# Side-chain requirements for a nanobody against a bacterial cAMP-binding domain

A protein surface that mixes charged side chains, exposed backbone and small nonpolar patches poses a difficult chemical problem: a binder must cover the nonpolar parts while compensating the polar groups it removes from water. The target here presented such a surface. It was an Acidobacteriaceae cAMP-binding domain of the kind found in CRP and in the regulatory subunits of cAMP-dependent protein kinases.

Target sequence: MQSGAGSLTTFQNTLLSHLPVDSIERLQLVKIELPLKREIEFPGDEIRYLFFLEAGAASMTTTFHDGKQVEVALCGSEAVLGASFLMGTRRSLNRVYMQIAGYGYRTKSAVAADEFKLHGEFHRLILRHNQTQFIQSAQTAGCNARHPIQQRLARWLLLCDDRVQGGPIRLAQESIADMLGSRRTSVSIEAGKLQKSGLISYKRGKILITDRRGLEAAACECYAAVRNDAQRYADDNWDLERPIPRTATRGAKGEPALNRRNCE

Starting nanobody (VHH) sequence: EVQLLESGGGEVQPGGSLRLSCAASGFTYRILRSSWYRQAPGKQREWVSVILSDGETYYAESVKGRFTISRDNAKNTLYLQMSSLRAEDTAVYYCAKLVNIRVLFAFTYWGQGTLVTVKP

Residues were numbered sequentially along each chain, without an antibody numbering scheme. All structures, and all judgments of whether a mutation raised, lowered or preserved binding, were computed rather than measured. Each design was made from the running best, initially the starting nanobody, and compared with it.

## 1. L32Q

Variant L32Q was predicted to preserve affinity and was not carried forward. In CDR1, glutamine rested against the target's Q165 and G166 as leucine had, suggesting that this loop contact did not require a hydrophobic side chain. The pose shifted, rearranging framework hydrogen bonds and breaking the salt bridge between binder R102 and target D235 at no apparent net cost.

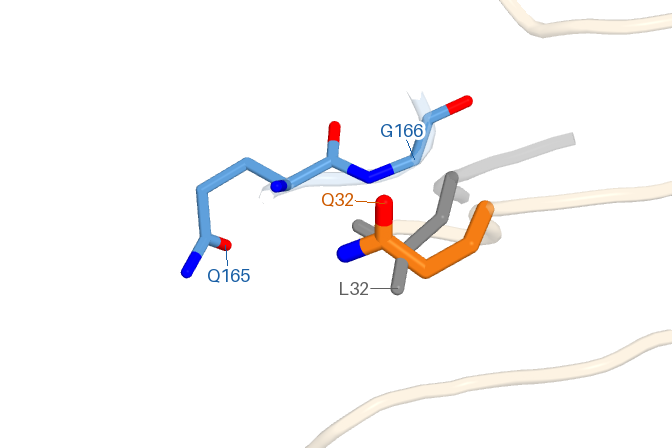
L32Q beside target Q165 and G166, with the old side chain in gray, the new one in orange and target residues in blue. In every panel, a dashed line is a polar contact in that particular model; the text goes by what most predictions agree on, which may be fewer bonds.

## 2. E56I/Y58I/L104Y

Introducing E56I/Y58I/L104Y gave a decline in predicted binding. In CDR2, I56 could not keep the glutamate's salt bridge to target K206, and position 58 exchanged contact with target K203 for T210 while retaining L208. In CDR3, Y104 kept target E78 but left D162 and R163 for A230. Any of these losses could have contributed, and the starting design was retained.

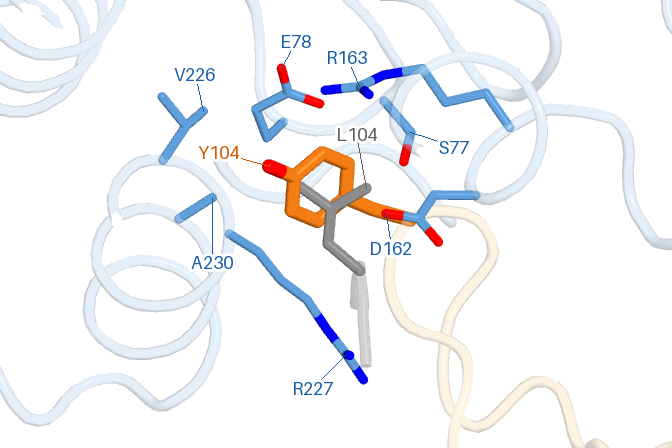
L104Y among target residues including E78, D162, R163 and A230.

## 3. R33N

Once R33N was made, the binder was expected to grip the target far more loosely than the running best did. R33, in CDR1, had formed a salt bridge with target D161 and a hydrogen bond to the backbone of G166. Asparagine, shorter and neutral, probably could not span these partners, although no reliable pose emerged to confirm this.

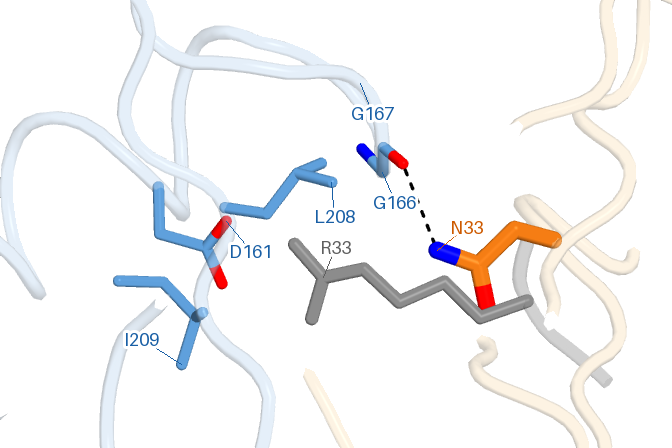
R33N near target D161, G166, G167, L208 and I209.

## 4. R33H

All told, the R33H variant was modelled as binding far more weakly, and its placement on the target was uncertain. Histidine is mostly uncharged at neutral pH and lacks arginine's reach, which plausibly made it a poor partner for the carboxylate of target D161.

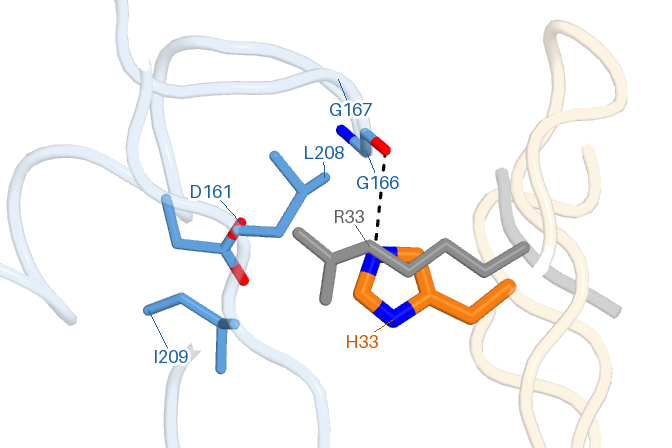
R33H with target D161, G166 and neighbouring residues.

## 5. L32H

For L32H, predicted binding was lower. Histidine kept the leucine's contacts with target Q165 and G166 and added a hydrogen bond to the Q165 backbone. The pose moved and binder R33 ceased to lie against target G166, but that had also happened without penalty in L32Q. The contacts therefore did not explain the decline, and leucine stayed.

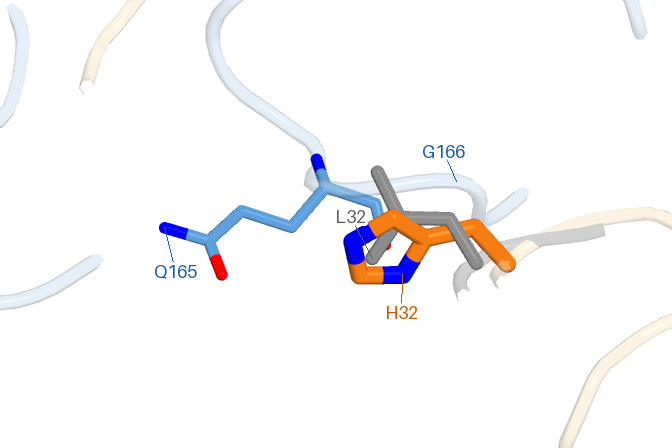
L32H beside target Q165 and G166.

## 6. R33L

Variant R33L was predicted to lower affinity sharply, and no dependable complex was obtained. Leucine offers hydrocarbon resembling the stem of arginine, but nothing to pair with target D161 or the G166 backbone. Nonpolar bulk alone appeared insufficient here.

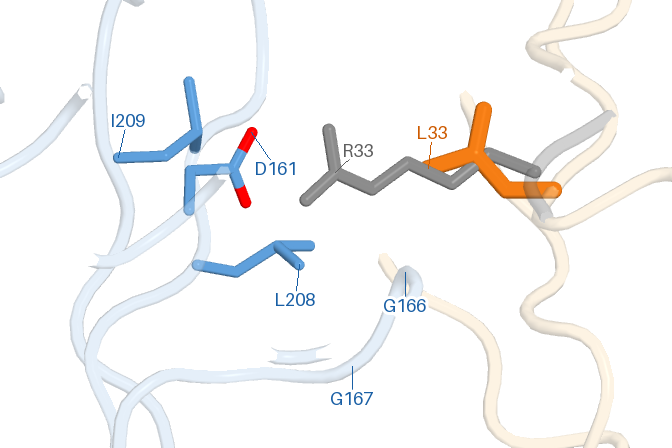
R33L laid onto the earlier design's pose, near target D161, G166 and L208.

## 7. R33Y/R102I/V103Y

Introducing R33Y/R102I/V103Y produced a large decline in computed binding and left the pose unresolved. The mutations removed the arginines that had paired with target D161 and D235, and enlarged a CDR3 valine that had only grazed target T14, E78, Q231 and A234. Losing R33 might have sufficed, given the earlier designs, so the CDR3 mutations could not be judged separately.

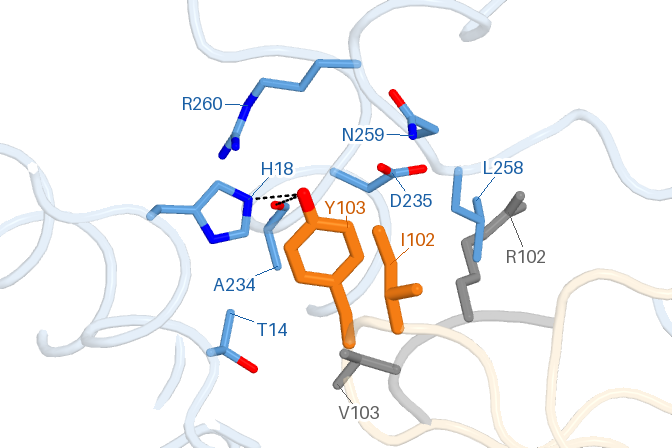
V103Y and R102I near target residues including T14, A234 and D235.

## 8. F105G

With F105G made, the binder was expected to hold the target about as tightly as the running best, which stayed unchanged. The CDR3 phenylalanine had leaned on target Q231, whereas glycine merely brushed R227 and Q231. The ring thus seemed dispensable, although new framework contacts in the shifted pose may have compensated. The salt bridge from binder E56 to target K206 also disappeared.

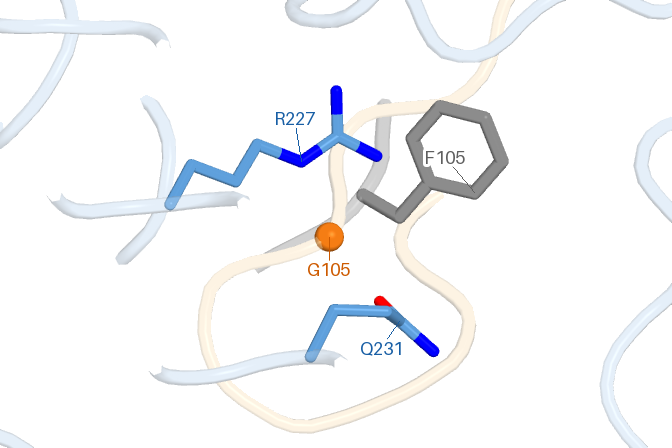
F105G beside target R227 and Q231.

## 9. R33G

Overall, the R33G variant was predicted to bind far more weakly and could not be placed with confidence. Glycine removed the side chain that had engaged target D161 and G166. Since small, polar and hydrophobic replacements all fared badly, loss of arginine's charge and reach was a likelier explanation than crowding.

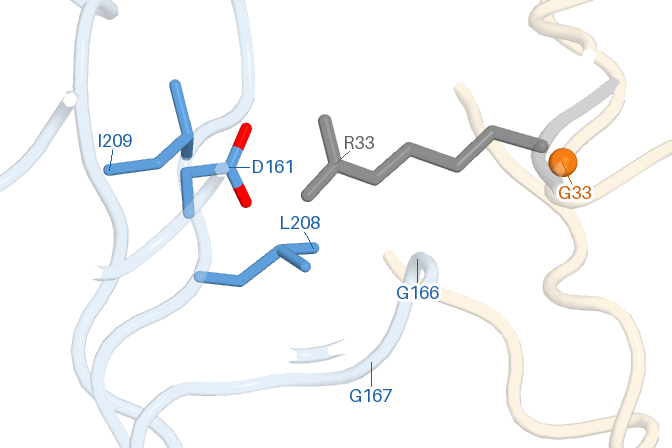
R33G superimposed on the earlier design's pose, near target D161, G166 and I209.

## 10. L52F

For L52F, predicted binding was higher, and this design became the running best. The CDR2 leucine had only skimmed target G166, G167, P168 and L208, whereas phenylalanine settled against L208. The larger ring probably covered this nonpolar patch better. The pose also shifted, adding a hydrogen bond from binder R30 to the target's Q165 backbone among other changes, so part of the benefit may have been indirect.

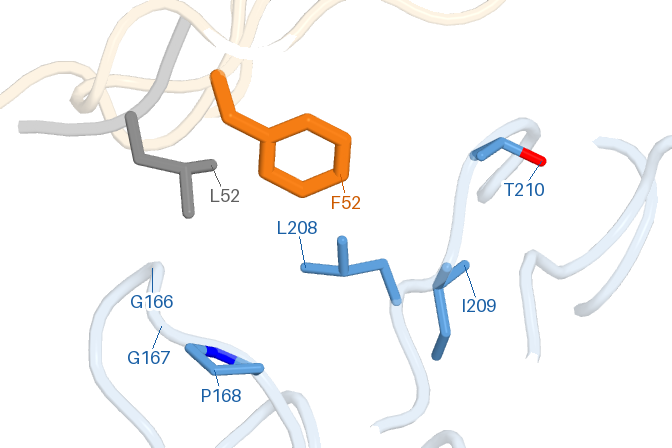
L52F near target G166 to P168 and L208 to T210.

## 11. Y58F/F105Y/A106L

Variant Y58F/F105Y/A106L was computed to enhance affinity and replaced the running best. In the preceding pose, Y58 had touched target S201, L208 and T210; in the new one, F58 lay against P168, K203, K206 and L208, where the lysine stems could offer further nonpolar surface. Y105 kept the contact with target Q231. In CDR3, A106 had scarcely reached target D162 and R212, while leucine pressed against both and D161. Better packing at 58 and 106 was plausible, but no mutation could be credited alone.

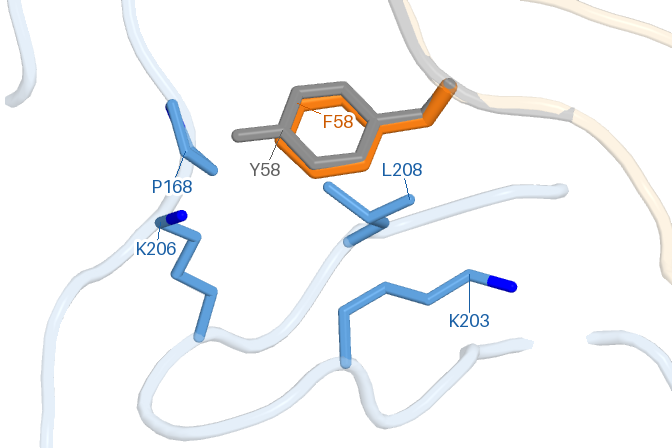
Y58F among target P168, K203, K206 and L208, with the old binder laid onto the new pose.

## 12. L106H

Introducing L106H brought a decline in modelled binding, so leucine was kept. Histidine gained a hydrogen bond to target D162 but gave up contact with D161 and R212. Although these neighbours were charged, filling the space between them seemed to matter more than adding a polar bond, which must compete with water.

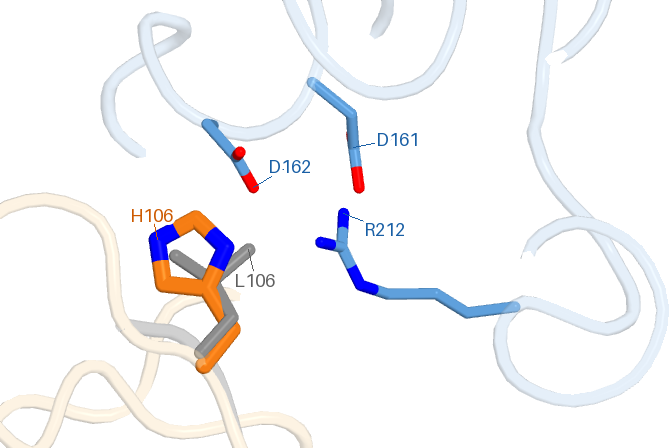
L106H beside target D161, D162 and R212.

## 13. R33L/R102S/L106I

Once R33L/R102S/L106I was made, the predicted grip was far looser than that of the running best, with no trustworthy pose. The side chains bridging to target D161 and D235 were gone, and a β-branched residue replaced the leucine facing target D161, D162 and R212. Because R33L alone had been so damaging, little could be inferred about the other mutations.

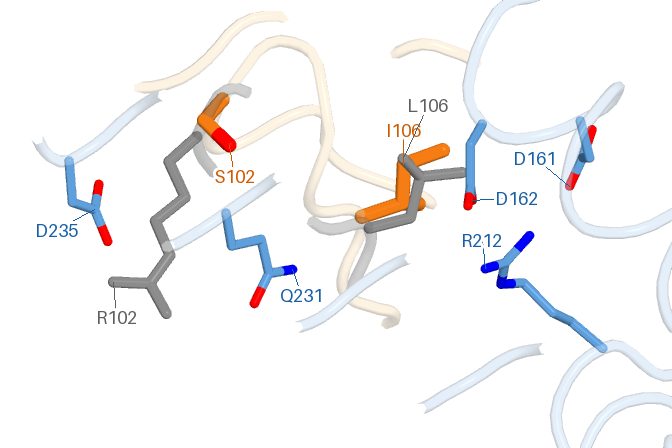
L106I and R102S laid onto the earlier design's pose, near target D161, D162, R212, Q231 and D235.

## 14. R102Y

All told, the R102Y variant was predicted to bind far more weakly, and its orientation was left undetermined. Tyrosine could not replace the CDR3 arginine's salt bridge to D235 on a target helix. Yet L32Q had lost that bridge without penalty while keeping the arginine, so the loss of positive charge or the bulk of the ring may also have mattered.

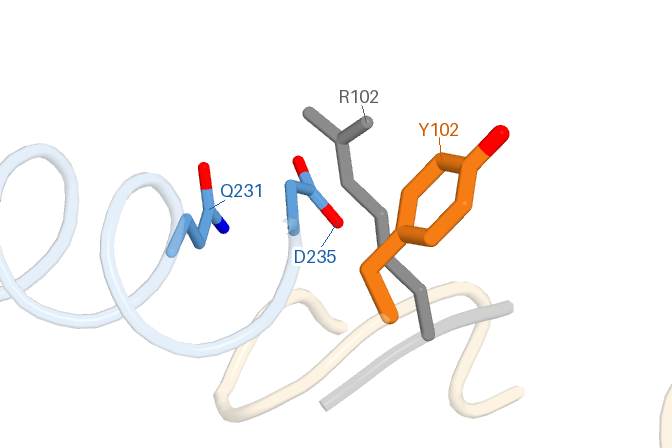
R102Y superimposed on the earlier design's pose, beside target Q231 and D235.

## 15. F52Y

For F52Y, computed binding was higher, and the mutation was carried forward. Tyrosine covered target G166, G167, P168 and L208, as phenylalanine by then did, and no hydrogen bond to the target was evident for its hydroxyl. A shift in pose brought binder D54 against target G166. This may have helped, but the contacts of position 52 itself did not explain the gain.

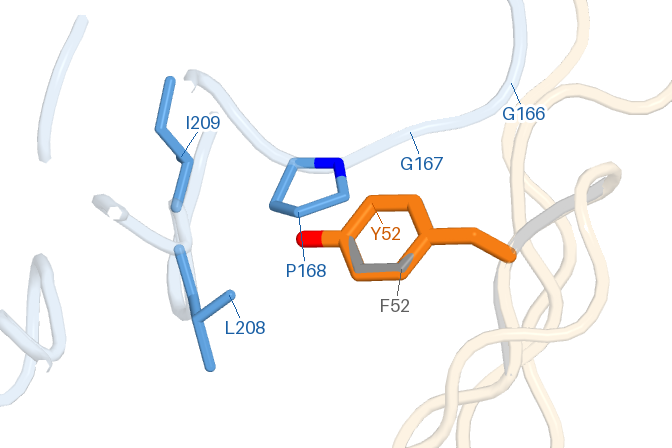
F52Y near target G166, G167, P168 and L208, with the old binder laid onto the new pose.

## 16. Y52S

Variant Y52S was predicted to lower affinity and was set aside. Serine retained a hydroxyl but lost the target's G166 to P168 loop and hardly reached L208, supporting the inference that the ring mattered. The altered pose also cost the hydrogen bond from binder R30 to target Q165 and brought binder R33 near the similarly charged target R212.

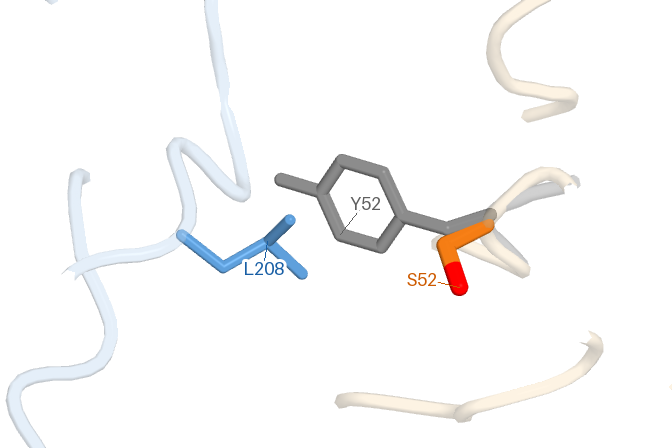
Y52S beside target L208, with the old binder laid onto the new pose.

## 17. D54S/F107K/T108E

Introducing D54S/F107K/T108E gave no appreciable shift in predicted binding, and the running best stood. In CDR2, S54 lost the aspartate's salt bridge to target R170, but kept the backbone hydrogen bond to G166 and bonded to that backbone through its side chain too. CDR3 positions 107 and 108 made no persistent target contact before or after. Elsewhere, binder L98 met target R212 and binder R30 lost its bond to target Q165, so gains and losses may have cancelled.

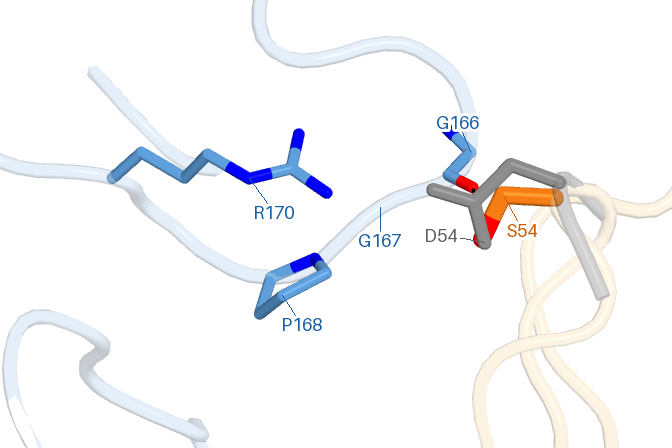
D54S near target G166, G167, P168 and R170.

## What the predictions favored

The best overall was design 15, which carried L52Y/Y58F/F105Y/A106L relative to the starting nanobody and was predicted to bind far more strongly, with a confidently modelled interface.

Final sequence: EVQLLESGGGEVQPGGSLRLSCAASGFTYRILRSSWYRQAPGKQREWVSVIYSDGETFYAESVKGRFTISRDNAKNTLYLQMSSLRAEDTAVYYCAKLVNIRVLYLFTYWGQGTLVTVKP

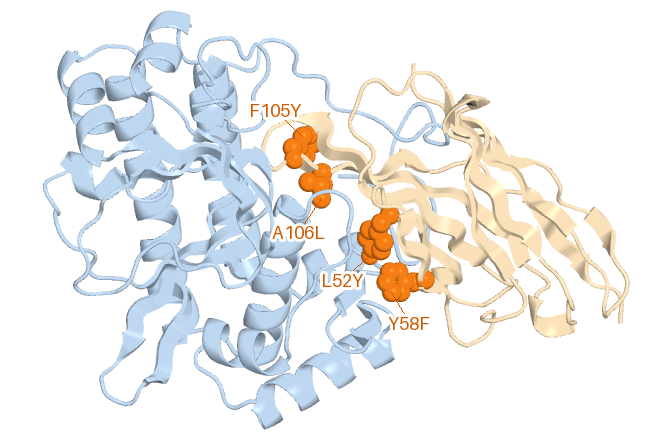
The final complex, with the target in pale blue, the binder in pale orange and the side chains that differ from the start as orange spheres.

The predictions favored arginine at binder positions 33 and 102, facing target D161 and D235. The evidence was strongest at 33, where every replacement was severely penalized; at 102, only tyrosine was tested alone. They also favored an aromatic ring at 52, preferably tyrosine, over the target's G166 to P168 loop and L208. At 106, leucine was preferred to histidine against target D161, D162 and R212. Binder F58 and L104 extended the packed surface, with framework Y37 and W47 at target T210, although their individual contributions were not isolated.

Glutamine at binder position 32, glycine at 105 and the combined mutations at 54, 107 and 108 were tolerated in the backgrounds tested. The predictions argued against replacing either arginine, shrinking position 52 to serine, or placing histidine at 32 or 106, where an added hydrogen bond did not bring stronger modelled binding.